Designing a nanobody against a RelE family toxin

The target was a RelE family toxin from a type II toxin-antitoxin system in Mycobacteriales, and the sequence used may represent a single domain of the protein. The site spanned a helical surface and the strands beside it, where lysines and arginines lay among hydrophobic side chains.

Target sequence: MGLAPDDPRYKIEYERSALAELKRVEPVSQRKAIADAIRDLRFEPRPDGCTKLSGRSGYRIRIGGYRVIYLIDDQADVVTVTMVGNRGAIYKRRN

Starting nanobody: DVQLQASGGGSVQAGGSLRLSCVASQNISGIATVGWYRQVPGSQRERVALIVVDDPTYAGSVEGRFTISRDNAKNSIYLQMNNLKPEDSAVYYCRAEYRYDYWGQGTQVTVSS

Backbone model:
Amino acid sequence: MGLAPDDPRYKIEYERSALAELKRVEPVSQRKAIADAIRDLRFEPRPDGCTKLSGRSGYRIRIGGYRVIYLIDDQADVVTVTMVGNRGAIYKRRN
Amino acid sequence: DVQLQASGGGSVQAGGSLRLSCVASQNISGIATVGWYRQVPGSQRERVALIVVDDPTYAGSVEGRFTISRDNAKNSIYLQMNNLKPEDSAVYYCRAEYRYDYWGQGTQVTVSS
């Protein structure tokens, strides 16, 4: 097998609830945009525009009106998506 | 570890159809990205089709002719290949993208004109 020249360092995994949240995003174009942004974290988990969360572990990126909350494990080379939601939904669940 | 077993390859005339199957040894419903790649000798593997979350994406050369699907109850990933062309001849590999990349062993597709 030939190696891809740009193999990513990180792998993506989802908490079950986060994957379920993403599957419910409408329209499909918005779900694809969020999924693509998450897959880009495989190459750079701290992109420009990410926010390190205050008072807890993790990071947030924004895609349109949606937020993705995730954890980075630099030793295991894993990004774990813990929440996907619009701004209102994320505030309700965090409170 | 997850093992992937690919099958369904074979020889067909141009314009024909094949359906590839990939069965996982364990439950893969929590794996968001699964798909098919192909490789001709001397080239890198190229993406053919992925399901990302629930949404299929295709290489431009196969769009409209190939359809990817998954059946989580059967731990299986499928590739329906219609209107096959000689350029589609390759070894086809299924893949599950997770903490480790899981790859099938490949199944040969040969399309003759």

Residues are numbered sequentially along each chain, without an antibody numbering scheme. All structures and all gains or losses in binding described here were computed, and none was checked by experiment.

In the starting model, all three of the nanobody's binding loops, or CDRs, met the toxin. In CDR1, A32 rested on target Y14. In CDR2, V52 lay against target R39 and V53 against target L19, L22 and K23, while D54 and D55 formed salt bridges with target K23 and R31, respectively. In CDR3, E97 paired with target R39 and R42, R99 with target E13, and D101 with target K11. A script chose the substitutions, and each variant was built from and compared with the best design so far, called the working design.

1. With A32->M/D55->Q, computed binding went down sharply. Binder A32 had sat against target Y14, and binder D55 had paired with target R31 while leaning on K32. The variant could not be placed reliably on the toxin. Methionine may have crowded the tyrosine, or neutral glutamine may have been a poor stand-in for the acid, but the two effects could not be separated.

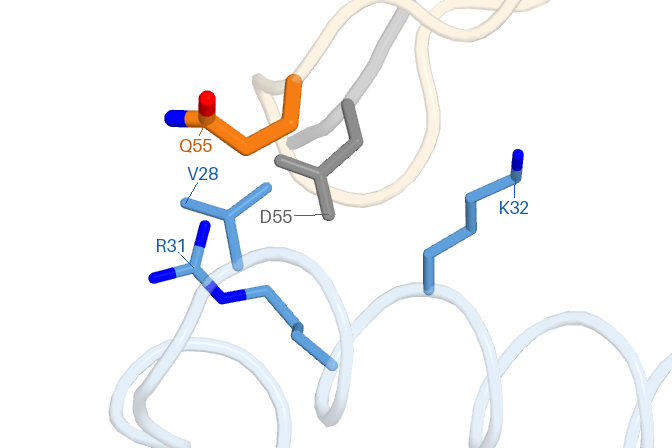
Binder D55->Q is shown near target V28, R31 and K32, with the old side chain in gray, the new one in orange and the target's residues in blue. Throughout, dashed lines are the polar contacts of just the one model drawn; the description keeps to bonds found in a majority of the models.

2. G30->N/T33->S/Y98->F came out far behind in the prediction. Binder G30 and T33 had only grazed target L19 and R39, respectively, while binder Y98 had rested on target E13. Two of these substitutions were chemically mild, removing just a methyl or a hydroxyl group, yet no trustworthy binding arrangement emerged. The old contacts did not explain so large a loss.

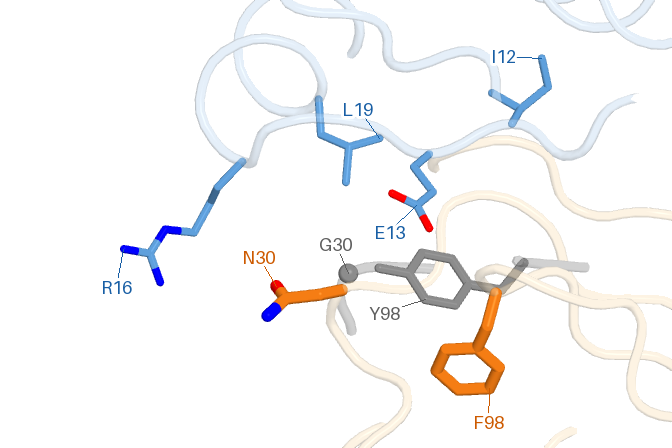
Binder Y98->F and G30->N are shown with target I12, E13, R16 and L19.

3. Predicted affinity fell steeply with L50->Q/D55->E. Binder L50 had been at the fringe of target R39, and binder D55 had held the salt bridge to target R31. Glutamate kept that charge on a longer side chain, while glutamine made a hydrophobic position polar. The resulting complex was too uncertain to show which mattered.

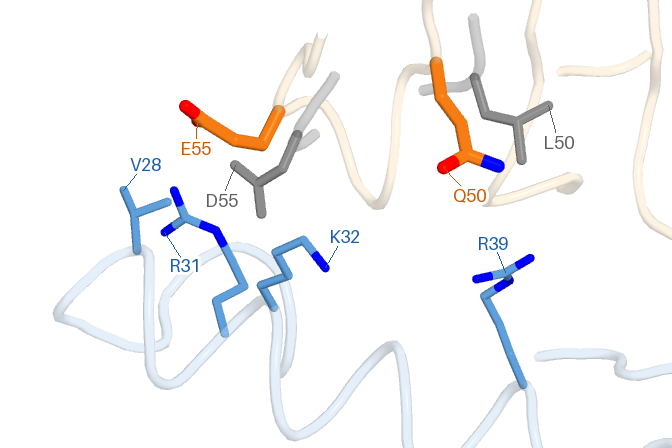
Binder D55->E and L50->Q appear beside target V28, R31, K32 and R39.

4. L50->P/Y98->D was expected to hurt binding badly. It altered the binder's faint contact with target R39 and its aromatic contact with target E13, and left no dependable model of the complex. Proline restricts the backbone and lacks an amide hydrogen, so it may have distorted the base of CDR2, though it was not tested alone.

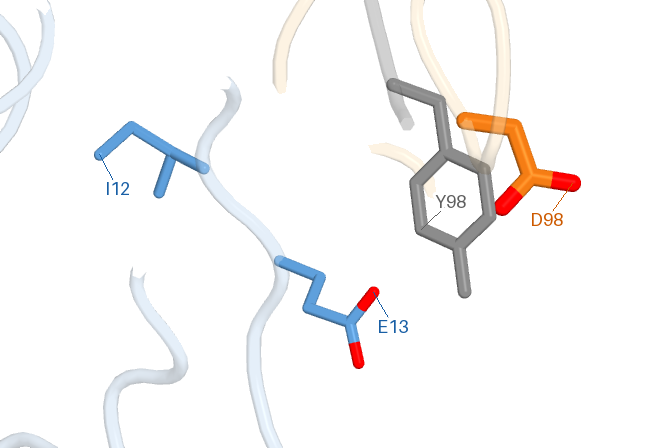
Binder Y98->D is shown near target I12 and E13, with the variant laid onto the earlier design's pose.

5. The modelled interface deteriorated severely with L50->F/E97->R/Y98->F. Binder E97 had formed salt bridges with target R39 and R42, so an arginine there plausibly turned attraction into repulsion. The two new phenylalanines, at positions that had been near target R39 and E13, could also have contributed. No convincing placement was found, and the starting nanobody remained the working design.

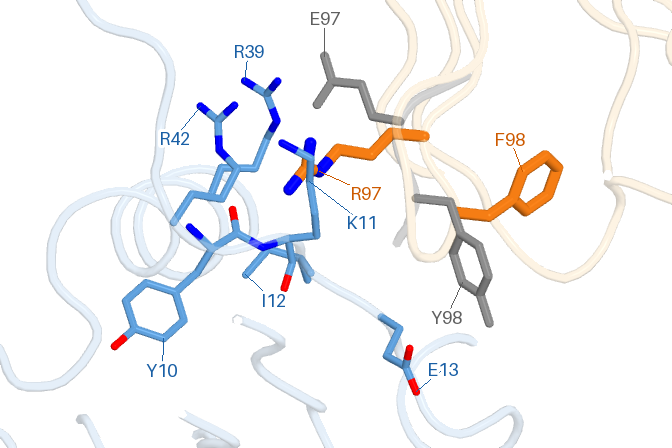
Binder E97->R and Y98->F are overlaid on the earlier design's pose, with target Y10, K11, I12, E13, R39 and R42.

6. With D54->E, computed binding went up. In CDR2, the aspartate had lain against target K23 and formed a salt bridge with it. Glutamate kept both interactions and also touched target R31, suggesting that its extra methylene let it span the two basic residues. E54 was carried into the working design.

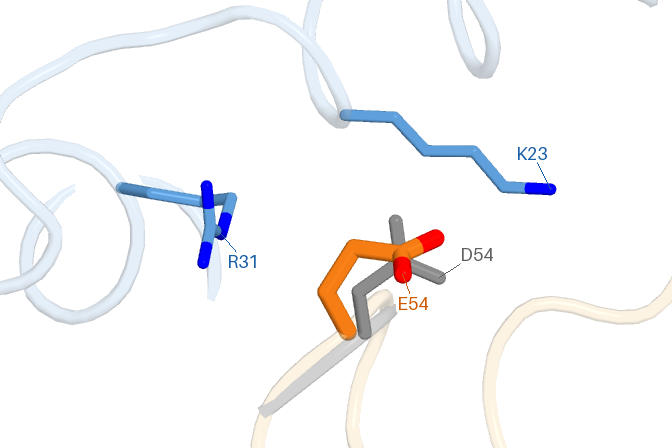
Binder D54->E is shown with target K23 and R31.

7. T33->L/L50->V finished far behind the working design in the prediction. Binder T33 had by now been modelled with a hydrogen bond to target R39, which binder L50 only brushed. A leucine side chain cannot make that bond, a possible reason for the loss. However, valine arrived with it, and the new contacts were too uncertain to read.

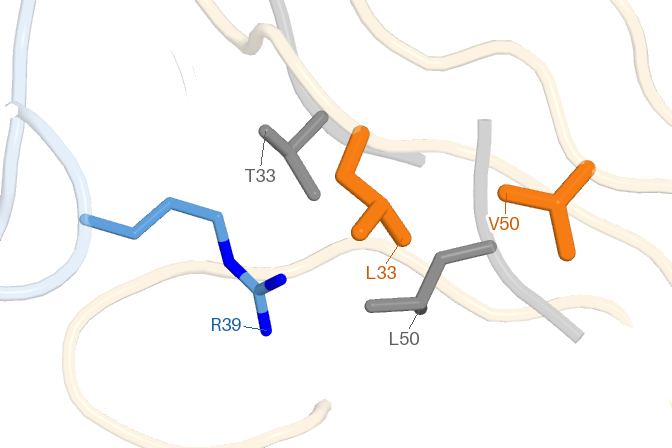
Binder T33->L and L50->V appear next to target R39.

8. D55->L lowered predicted affinity. The leucine lay along target R31 and K32 but could not reproduce the aspartate's salt bridge to R31, and neighbouring binder E54 lost its contact with that arginine too. Leucine's nonpolar contacts apparently did not make up for what was given away, and the working design kept D55.

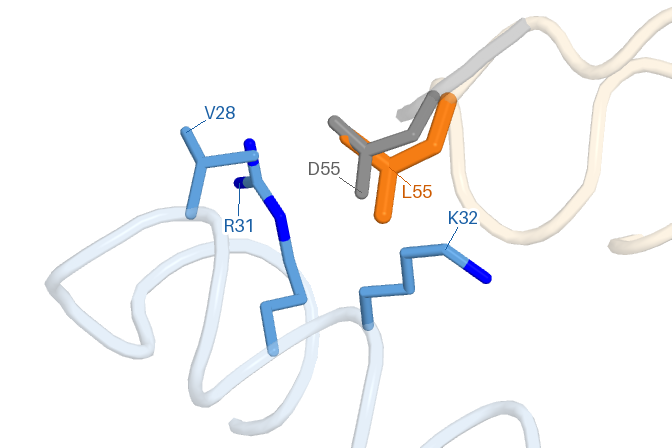
Binder D55->L is shown against target V28, R31 and K32.

9. The modelled interface improved with G30->L/E54->D/Y98->D. Binder G30 had scarcely reached target L19, whereas leucine rested on target R16, whose long side chain offers a nonpolar stretch. Restoring binder D54 kept the salt bridge to target K23 but gave up the contact with R31. Binder D98 only skimmed target K11, I12 and E13, where the tyrosine had pressed on E13. The new leucine contact was a plausible source of the gain, but no variant isolated it. All three substitutions entered the working design.

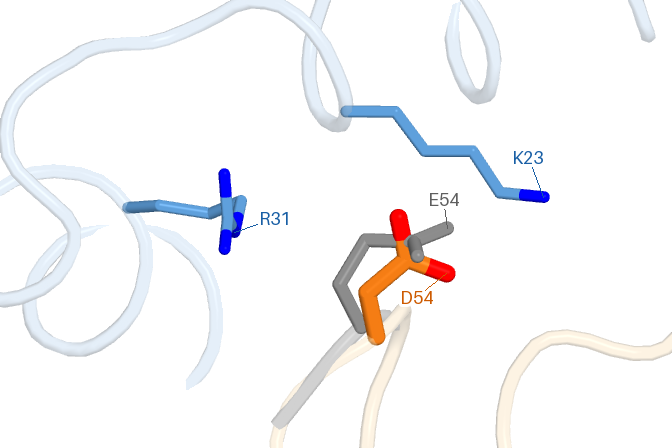
Binder E54->D appears with target K23 and R31.

10. T33->Y left computed binding about the same. Threonine's hydrogen bond to target R39 gave way to a ring that lay against target I12, Y14 and R39, with a hydrogen bond to Y14. Meanwhile, binder E97 lost its salt bridge to target R39 and gained one to K11. The gains and losses may have cancelled, a reminder that a larger footprint need not raise predicted affinity. The working design retained T33.

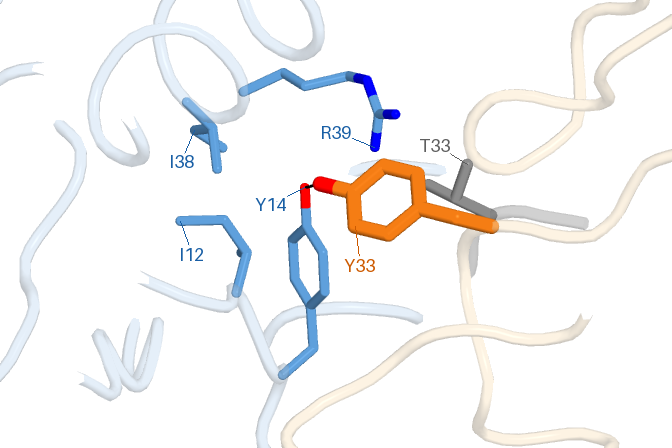
Binder T33->Y is shown among target I12, Y14, I38 and R39.

11. With L30->I/D55->Q, predicted affinity fell a long way. The nanobody sat differently on the toxin: binder position 30 moved from target R16 to Y14 and L19, and binder Q55 touched target V28 and R31 without the former salt bridge. Either isoleucine's branching close to the backbone or the missing charge could have encouraged the shift.

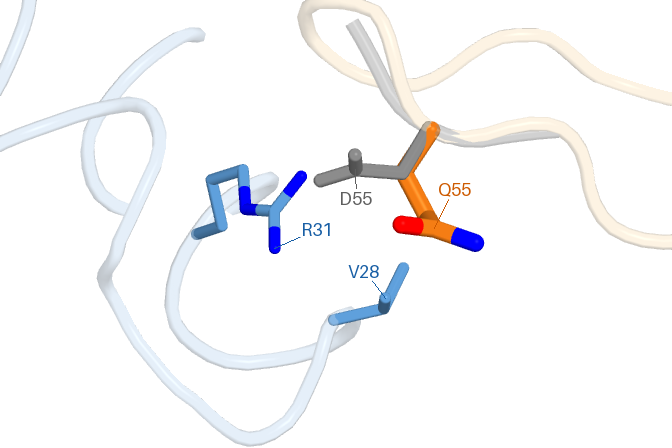
Binder D55->Q is shown near target V28 and R31, with the old binder laid onto the new pose.

12. D55->P/R95->E was expected to hurt binding greatly. Binder R95 had sat close to the like charge of target K11, but glutamate found no steady partner in its place. Proline touched target V28, abandoning the aspartate's contacts with R31 and K32. Binder V52, V53 and D54 lost their packing against target R39, L19 and K23, respectively, although V53 and the D54 backbone gained contacts with target R31, and binder A32 with target L19. Proline may have reshaped CDR2, but an effect of E95 could not be excluded.

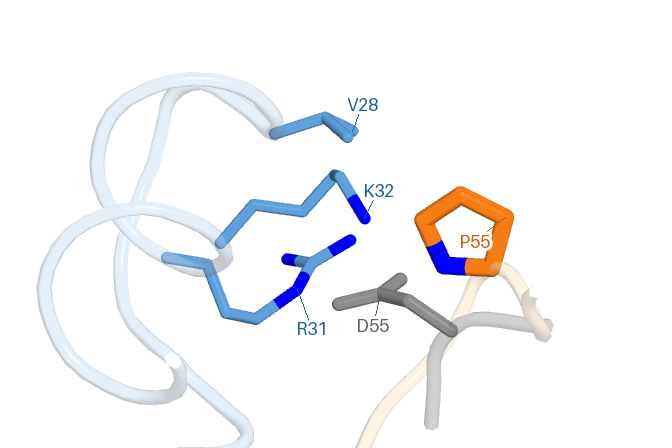
Binder D55->P appears beside target V28, R31 and K32.

13. S29->D/D55->F came out ahead in the prediction. Binder S29 had hardly met target K23, whereas aspartate formed a salt bridge with target R16. Phenylalanine gave up the charge at binder position 55 but spread across target V28, R31, K32 and A35, a helical patch whose nonpolar surfaces could suit a broad ring. Binder D54 switched its salt bridge from target K23 to R31, perhaps covering for the departed acid, and binder E97 switched from target R39 to K11. Both substitutions joined the working design, with their separate contributions unknown.

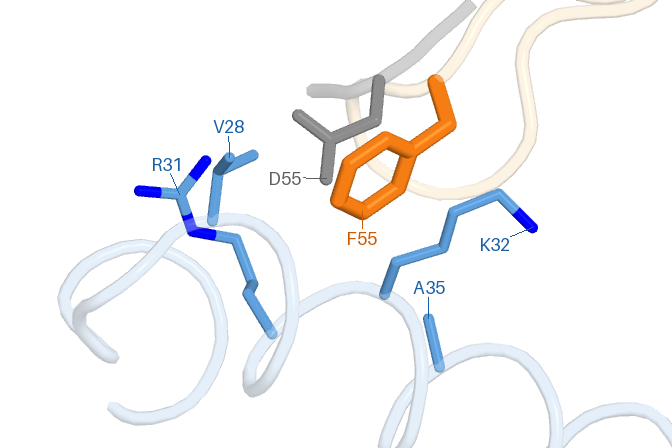
Binder D55->F is shown with target V28, R31, K32 and A35.

14. Computed binding went down with L30->D/F55->M/E97->Q. Binder D30 stayed against target R16 and added a salt bridge to it. Methionine, however, covered target V28, R31 and K32 without reaching A35. Binder Q97 still touched target K11 but lacked the charge to pair with it, and binder D101 also lost its bridge to that lysine. These losses seemingly outweighed both the new bridge and the easing of the like-charge contact between binder R95 and target K11.

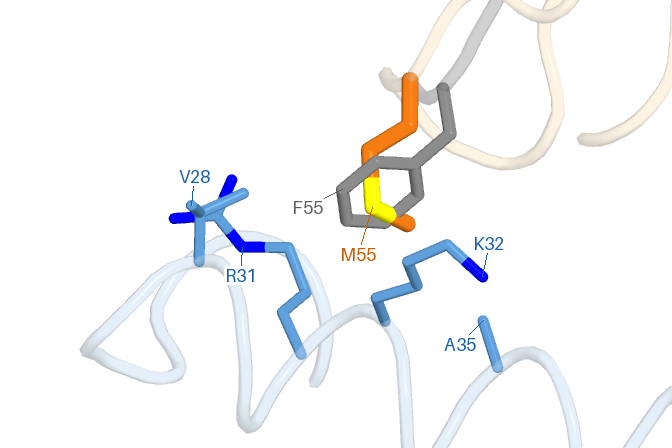
Binder F55->M appears against target V28, R31, K32 and A35.

15. The modelled interface deteriorated markedly with D29->F/T33->Y/F55->L. Binder F29 lost the salt bridge to target R16 and merely grazed L19 and K23. Binder Y33 again traded the hydrogen bond to target R39 for one to Y14 and lay against I12, Y14 and R39. Binder L55 kept only target K32 from the patch the ring had covered. Binder D54 swung from target R31 back to K23, which binder V53 no longer touched. The lost bridge at position 29 and thinner packing at 55 were both plausible costs.

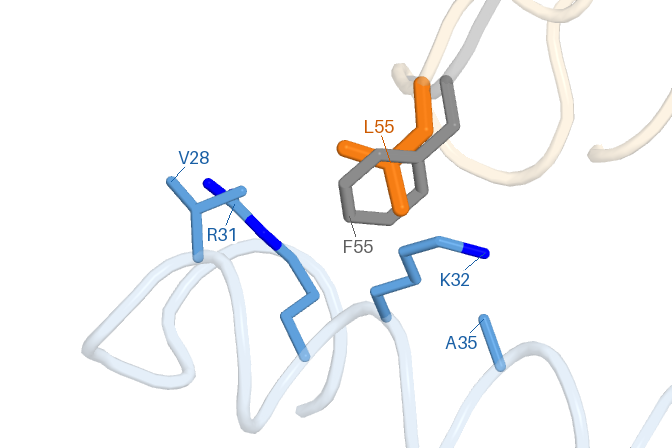
Binder F55->L is shown alongside target V28, R31, K32 and A35.

16. With D29->F/T33->Y, predicted affinity dropped steeply. The substitutions removed the binder side chains that had paired with target R16 and hydrogen-bonded to target R39, and no reliable complex emerged even with binder F55 intact. Since T33->Y alone had been neutral in an earlier background, D29->F or the combination was the likelier cause. The working design was unchanged.

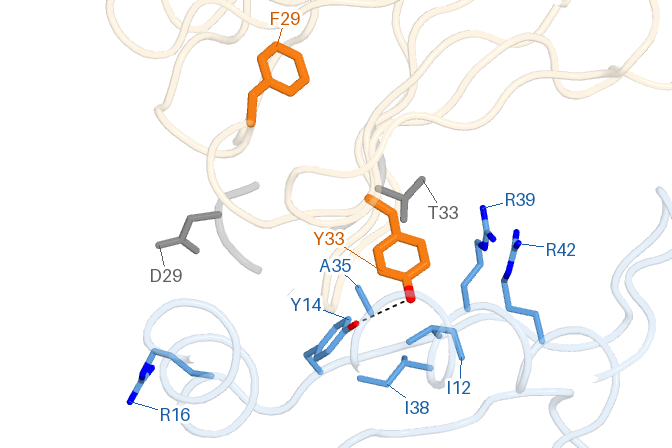
Binder T33->Y and D29->F are shown with target I12, Y14, R16, A35, I38, R39 and R42.

The best design overall was variant 13, which differed from the start by S29->D/G30->L/D55->F/Y98->D. It came out far ahead of the starting nanobody in the prediction, and its interface was modelled with confidence.

Final nanobody: DVQLQASGGGSVQAGGSLRLSCVASQNIDLIATVGWYRQVPGSQRERVALIVVDFPTYAGSVEGRFTISRDNAKNSIYLQMNNLKPEDSAVYYCRAEDRYDYWGQGTQVTVSS

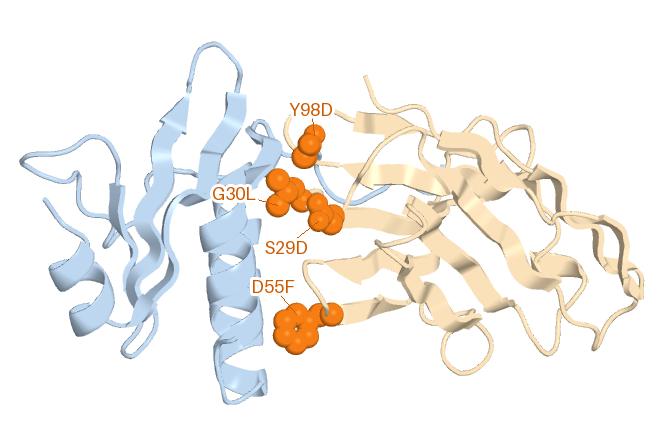
The whole final complex is shown with the target in pale blue, the binder in pale orange and the side chains that differ from the start as orange spheres.

Against this target, the predictions favored acidic side chains facing the toxin's basic residues, with hydrophobic packing next to them. In CDR1, that meant an acid at 29 and leucine at 30, both on target R16, along with a small alanine at 32 against target Y14 and threonine at 33 hydrogen-bonded to target R39. In CDR2, valines at 52 and 53 supplied packing, the first on target R39 and the second on target L22 and K23. Position 54 carried an acid within reach of target K23 or R31. Glutamate led in the only direct comparison, although the best design had aspartate. At 55, phenylalanine across target V28, R31, K32 and A35 was favored in company with binder D29. In CDR3, acids at 97 and 101 paired with target K11, while arginine at 99 paired with target E13 and rested on V78.

The predictions argued most directly against replacing the aspartate at binder position 55 with leucine. Variants with glutamine, glutamate, proline or methionine there also fell behind, as did all those that replaced binder L50 or removed the acid at 29 or 97. Those substitutions always came with others, so they are reasons for caution rather than firm rules.